Student: The target is a putative bacterial toxin: MRAPILRAGGAGPVRVGQAGERAVGDIGPKTKININGRNRIPDGITRDAVSEVKNVKKLSFTKQLRDFADYAKQEGKRFDLYVRKDTELSGPLRDAVGRGDINLRFIPD

The starting nanobody, numbered sequentially along its chain, is: QVQLVESGGGLVQAEGSLRLSCLVSGDVFSSSVLGWYRQAPGKQREFVARIFSDGVTYYADSVRGRFTISKDNSKKTLYLQMGSLQPEDTAVYYCRLDGYGEYWGQGTQVTVSS

Co-folded model of the target and the binder:
Amino acid sequence: MRAPILRAGGAGPVRVGQAGERAVGDIGPKTKININGRNRIPDGITRDAVSEVKNVKKLSFTKQLRDFADYAKQEGKRFDLYVRKDTELSGPLRDAVGRGDINLRFIPD
Amino acid sequence: QVQLVESGGGLVQAEGSLRLSCLVSGDVFSSSVLGWYRQAPGKQREFVARIFSDGVTYYADSVRGRFTISKDNSKKTLYLQMGSLQPEDTAVYYCRLDGYGEYWGQGTQVTVSS
């Protein structure tokens, strides 16, 4: 008997546009992690990166994003954060990008 | 493809000034996040300054007040004006572009003599 094919809970990989389709396809599965005493599910995890997509107009450095940055640093991975080109980032979030804790990526138009 | 080419490095005496430039090829300059990093021999590359597409700037504490990042969208050029230079500022300086990927230049050497 073949095991049923499971689909990841929630949304699959976020589409970032045709030019970015491989990058989205390389962001890996949604996998539960535990960090800072909390369970989190990034949009993707690969050997090299933790990825999260925030298709929003404004974004702050939330506890969720801090947890992803911490997990990536602990595991020696990049944290790739995908936002719109026009997403307004809070000061603390821009600082985290500036320090290199977060690699900022744009969702293609 | 995006290419970044730094220039303006050299040897300068302590307390001196130097201006670095980074020419960026491609049409993504004005909408990208741009920055300067540096790496001293045997050390990890460290953040120096960043400018977001809307002009907001950020600086490492070690350079705040001495360095100024700026850009000229029409020339697709990122700048770093460095003043009050000290020997600890000696490093290879790299420009970086974020957003449409992560791109680095090959670097320009800055050497500050005592």

Tutor: Every structure and binding outcome here is computed from a model of the interface, not measured.

Student: What does F52V do, in the binder's CDR2?

Tutor: Predicted binding is weaker. Phe52 rests against Arg94 on a target helix, whereas the valine candidate cannot be placed reliably on the target. The short, branched side chain may not reach far enough to cover the arginine's hydrocarbon stem.

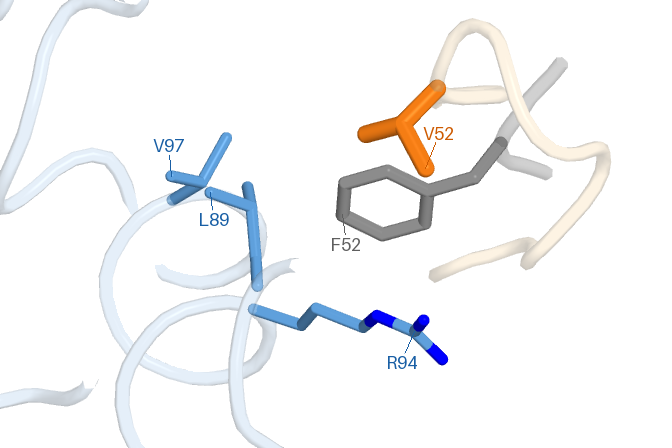
F52V near target Leu89, Arg94 and Val97, with the old side chain gray, the new one orange and target residues blue. In every panel, a dashed line is a polar contact in that particular model; the text goes by what most predictions agree on, which may be fewer bonds.

Student: And F52L at the same position?

Tutor: Predicted binding is much stronger. Leucine keeps the contact with target Arg94, and the binder's Val33, in CDR1, now meets target Leu104. Longer than valine but smaller than phenylalanine, leucine may reach the helix while letting its neighbors settle closer. This candidate becomes the parent.

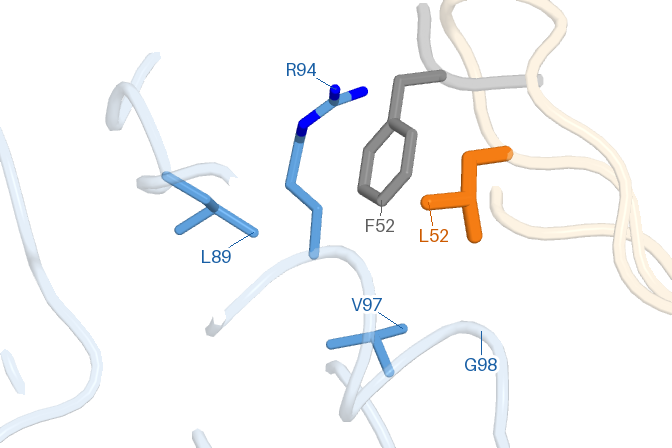
F52L with target Leu89, Arg94, Val97 and Gly98.

Student: What about D98G in CDR3?

Tutor: It is expected to hurt. The binder's Asp98 forms a salt bridge with Arg105 on a target strand, while glycine only grazes target Leu104. The bridge from binder Glu102 to Arg105 disappears too, so lost charge pairing is a plausible cause. Asp98 stays.

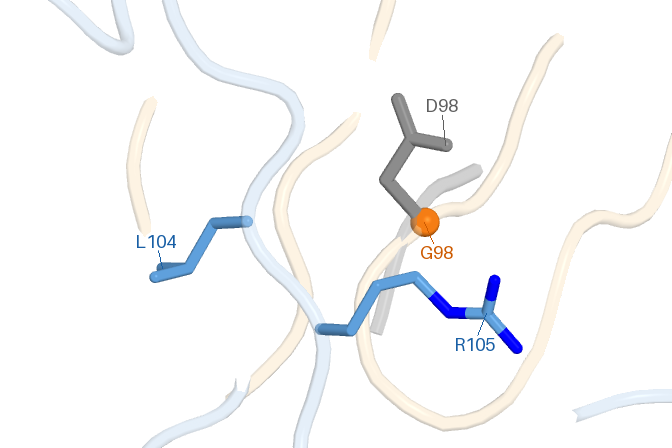
D98G beside target Leu104 and Arg105.

Student: How does E102W fare, further along CDR3?

Tutor: The predicted effect is strongly negative. Tryptophan trades the glutamate's salt bridge with target Arg105 for contact with target Arg78, Asp80 and Arg105, and binder Val33 loses Leu104. The large, rigid ring may find local partners at the expense of the fit elsewhere.

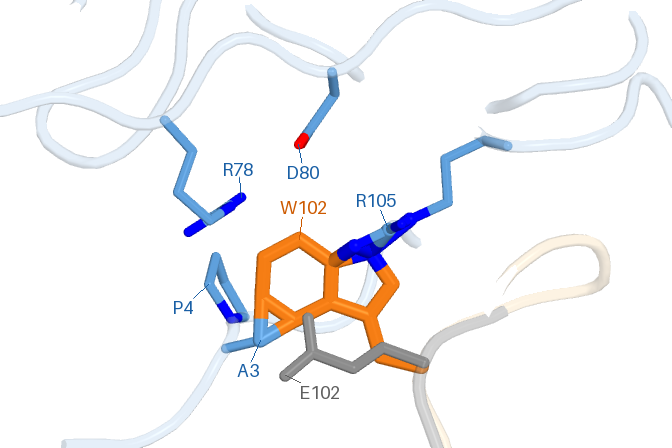
E102W among target Ala3, Pro4, Arg78, Asp80 and Arg105.

Student: What if the substitution is E102M?

Tutor: Predicted binding is improved. The salt bridge goes here as well, but methionine lies against target Arg78 and Arg105, and binder Gly99 and Tyr100 gain backbone hydrogen bonds to Arg105. A slim, flexible side chain seems to suit the arginine stems and let the loop sit against the strand. The parent now carries Leu52 and Met102.

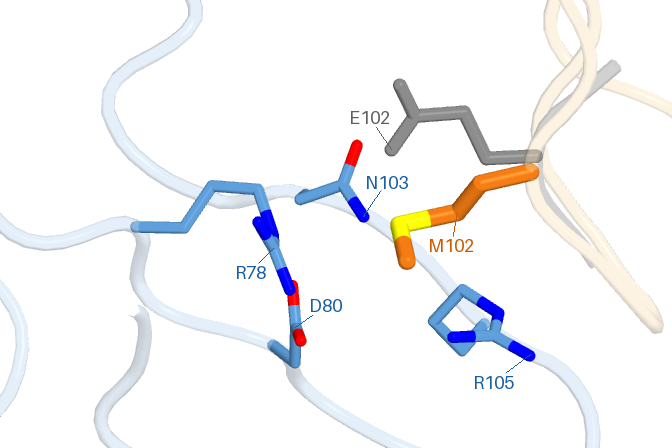
E102M with target Arg78, Asp80, Asn103 and Arg105.

Student: What does D98G do on this parent?

Tutor: It is expected to hurt a great deal. Asp98 now only brushes target Asn103 and Leu104, yet the glycine candidate has no dependable binding arrangement. Those faint contacts don't explain the loss. Perhaps placing a glycine next to the binder's Gly99 makes the loop too floppy.

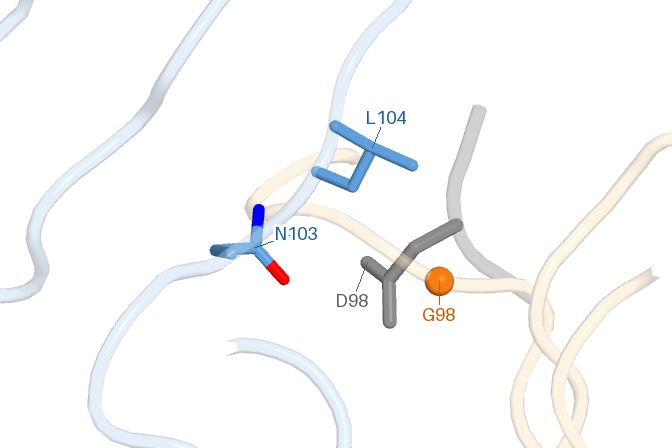
D98G overlaid on the parent's pose, near target Asn103 and Leu104.

Student: How about Y100I, also in CDR3?

Tutor: Predicted binding is reduced. The binder's Tyr100 spreads across target Lys85, Phe106 and Pro108. Isoleucine keeps Pro108 and the backbone hydrogen bond to Arg105 but loses the other partners, which suggests that this patch calls for the breadth of a ring. Tyrosine is retained.

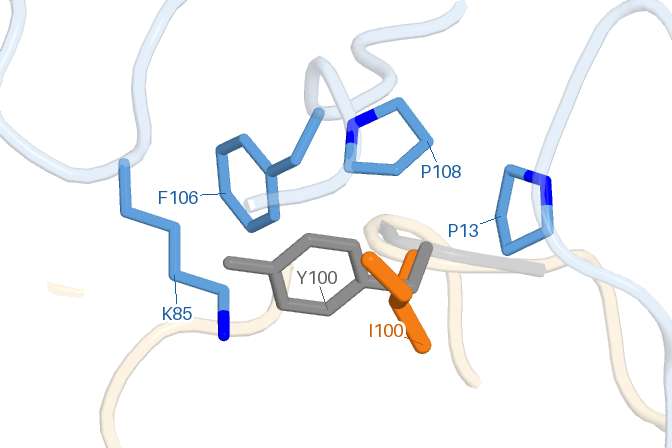
Y100I with target Pro13, Lys85, Phe106 and Pro108, the parent overlaid on the candidate's pose.

Student: Back at position 102, what comes of M102Y?

Tutor: Predicted binding is far weaker. Methionine contacts target Arg78 and Arg105, while tyrosine merely skims Arg105. Binder Ser31 also loses Lys85, Val33 loses Leu104, and Gly99 loses its hydrogen bond to Arg105. As with tryptophan, an aromatic ring here appears to unsettle the wider interface.

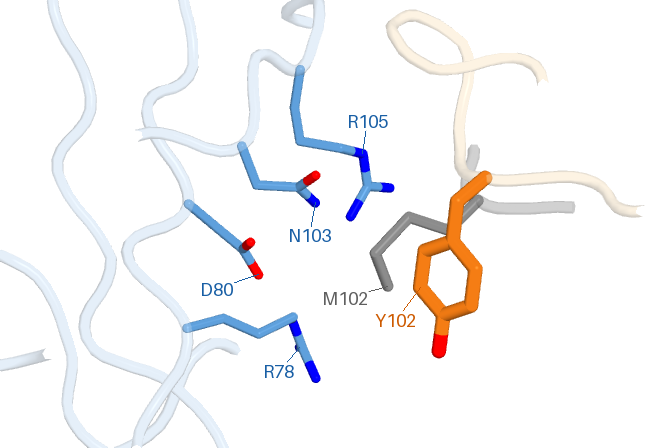
M102Y near target Arg78, Asp80, Asn103 and Arg105.

Student: What happens with V33Y in CDR1?

Tutor: It is expected to hurt considerably. Tyrosine keeps valine's contact with target Leu104 and adds Val97, and binder Gly99 gains a backbone hydrogen bond with Leu104. However, binder Gly99 and Tyr100 lose their bonds to Arg105, and Ser31 leaves Lys85. The extra bulk probably shifts how CDR3 meets the strand.

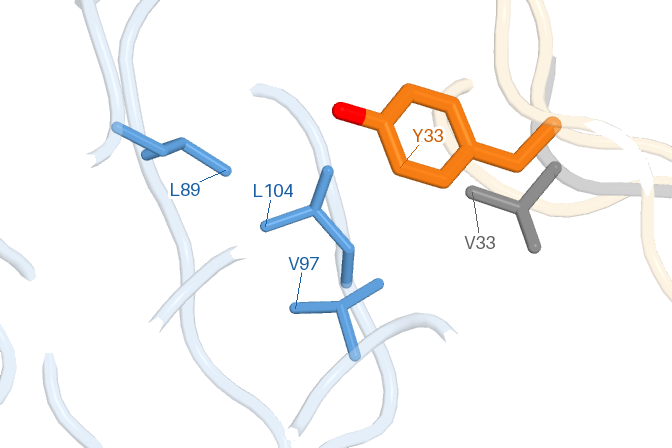
V33Y facing target Leu89, Val97 and Leu104.

Student: And R96S, at the base of CDR3?

Tutor: The predicted effect is large and negative. The binder's Arg96 has only marginal contact with target Asn103, but with serine no convincing pose emerges. So light a contact can't account for that, and the arginine may instead support the binder's own loop.

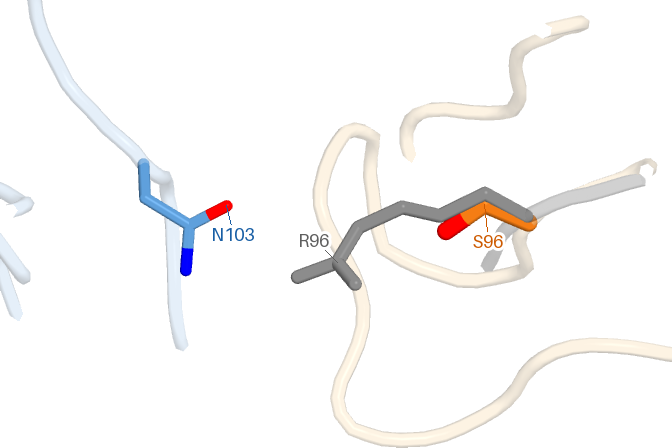
R96S overlaid on the parent's pose, beside target Asn103.

Student: What does R50P do, at the start of CDR2?

Tutor: Predicted binding is sharply reduced. The binder's Arg50 touches target Gly98, near the helix's end, and hydrogen-bonds to its backbone. Proline keeps the touch but cannot donate that bond, and may distort the binder's backbone as well.

Elsewhere, binder Asp98 regains its salt bridge with Arg105, and Arg96 bonds to Asn103 but comes close to the like-charged Arg105. The Ser31 contact with Lys85 is lost, as are the bonds from Gly99 and Tyr100 to Arg105.

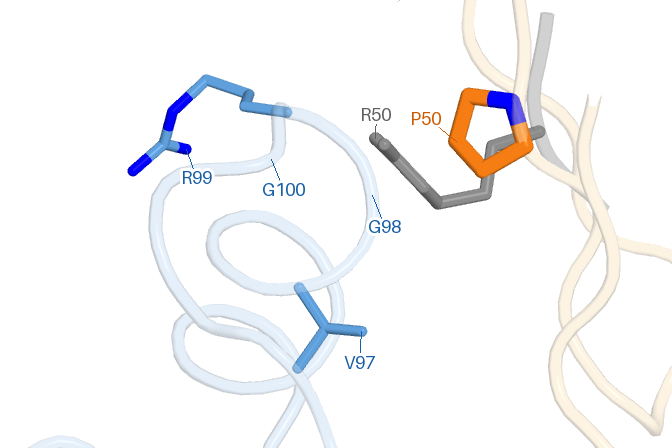
R50P next to target Val97, Gly98, Arg99 and Gly100.

Student: What about G101Y in CDR3?

Tutor: Predicted binding is much weaker. The binder's Gly101 hardly meets target Arg105, and the tyrosine candidate finds no trustworthy placement. Glycine sits between Tyr100 and Met102, which both engage the target, so it may supply a bend or clearance that a large residue cannot.

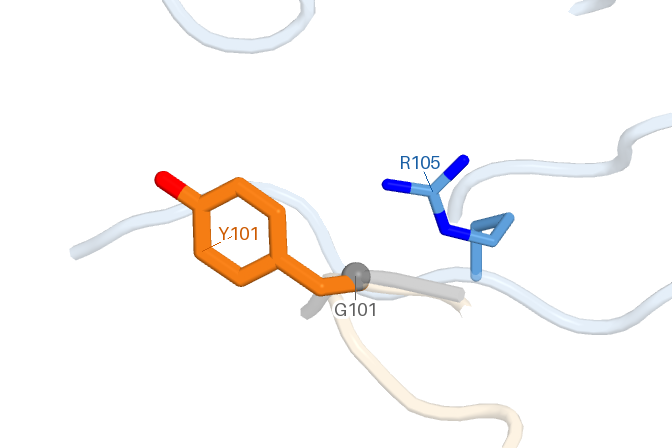
G101Y overlaid on the parent's pose, near target Arg105.

Student: Returning to position 96, how does R96H fare?

Tutor: It is expected to hurt substantially. Arginine's light touch on target Asn103 gives way to no lasting contact. Binder Asp98 moves against Arg105 and forms a salt bridge, but Gly99 and Tyr100 lose their hydrogen bonds to that residue, and Met102 loses contact with it. Together with the serine result, this suggests that Arg96 helps organize CDR3.

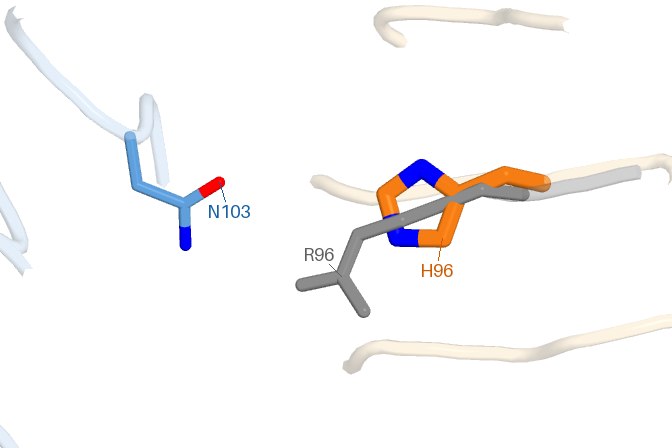
R96H beside target Asn103.

Student: What is the effect of G99S in CDR3?

Tutor: The predicted effect is markedly negative. The binder's Gly99 makes backbone hydrogen bonds with target Arg105 and Phe106. Serine keeps the Phe106 bond but not the one to Arg105, while binder Arg96 gains a bond to Asn103. Even a small side chain may disturb this close approach to the strand.

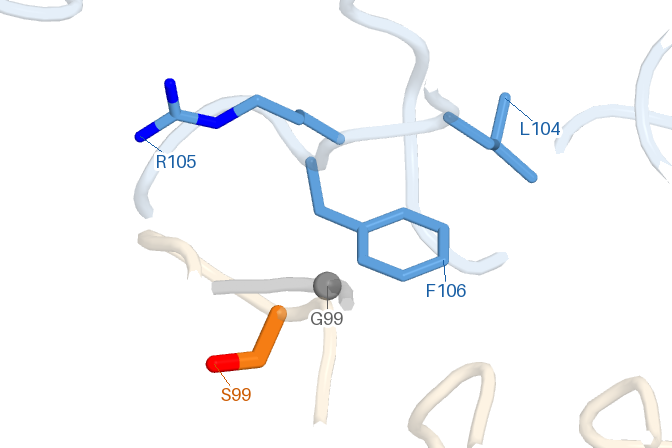
G99S against target Leu104, Arg105 and Phe106.

Student: And Y58R, on the CDR2 side?

Tutor: Predicted binding is greatly reduced. The binder's Tyr58 hydrogen-bonds to target Asp95 and lies over Asp95 and Gly98. Arginine could in principle pair with the aspartate, but the candidate has no credible docked position. The flat ring probably matters, and a positive charge may be unwelcome near target Arg94 and Arg99.

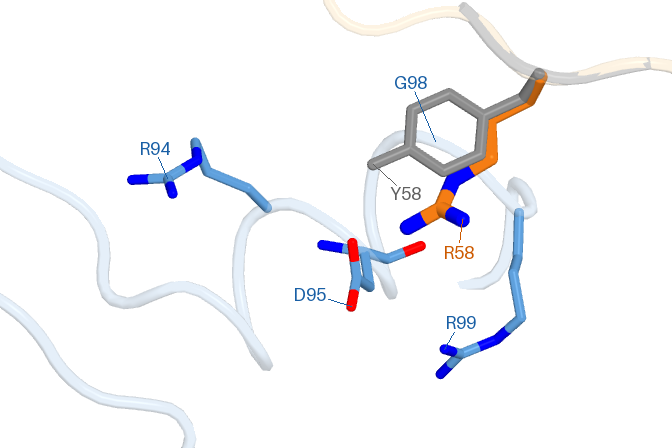
Y58R overlaid on the parent's pose, with target Arg94, Asp95, Gly98 and Arg99.

Student: How does G99I turn out?

Tutor: It is expected to hurt severely. Where glycine bonds through its backbone to target Arg105 and Phe106, isoleucine leaves the complex without a well-defined pose. As with serine, the likely difficulty is that the loop has little room for a side chain here, or needs a shape that glycine adopts most easily.

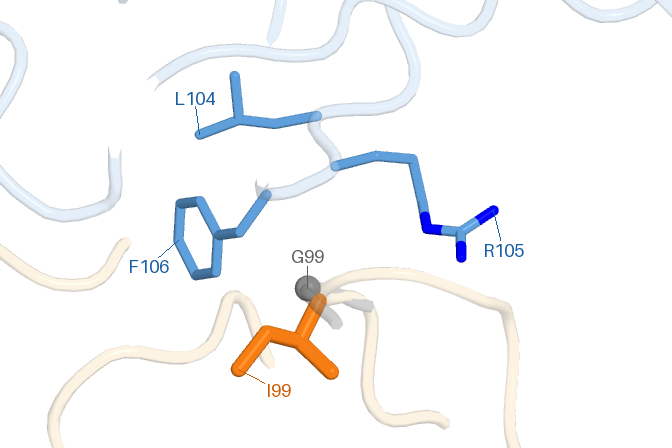
G99I overlaid on the parent's pose, near target Leu104, Arg105 and Phe106.

Student: Which design comes out best overall?

Tutor: The one carrying F52L and E102M. Its predicted binding is much stronger than the starting nanobody's, though the modeled interface is only moderately certain. Its sequence is: QVQLVESGGGLVQAEGSLRLSCLVSGDVFSSSVLGWYRQAPGKQREFVARILSDGVTYYADSVRGRFTISKDNSKKTLYLQMGSLQPEDTAVYYCRLDGYGMYWGQGTQVTVSS

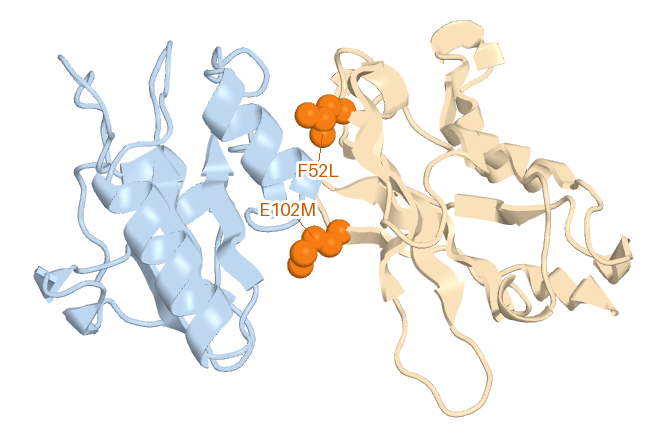
The final complex, with the target pale blue, the binder pale orange and the F52L and E102M side chains as orange spheres.

Student: So what does this target want from a binder?

Tutor: The predictions favor gripping a helix and the neighboring strand together. On the helix, they favor a medium-sized hydrophobic leucine at binder position 52 against Arg94, an arginine at 50 to bond with the Gly98 backbone, and a tyrosine at 58 over Asp95. Binder Asp54 also forms a salt bridge with Arg94, although no candidate tests it.

Along the strand, they favor a compact valine at binder position 33 against Leu104, and glycine at 99 for backbone bonding with Arg105 and Phe106. Position 100 suits a broad ring spanning Lys85, Phe106 and Pro108, and 102 suits flexible methionine against Arg78 and Arg105. Binder Arg96, Asp98 and Gly101 are worth keeping despite their faint contacts, possibly because they shape the loop.

The predictions disfavor the aromatic rings tried at binder positions 33, 101 and 102, side chains at 99, valine at 52, proline at 50 and arginine at 58. They also warn against chasing a new contact or salt bridge when it costs CDR3 its backbone hydrogen bonds to target Arg105.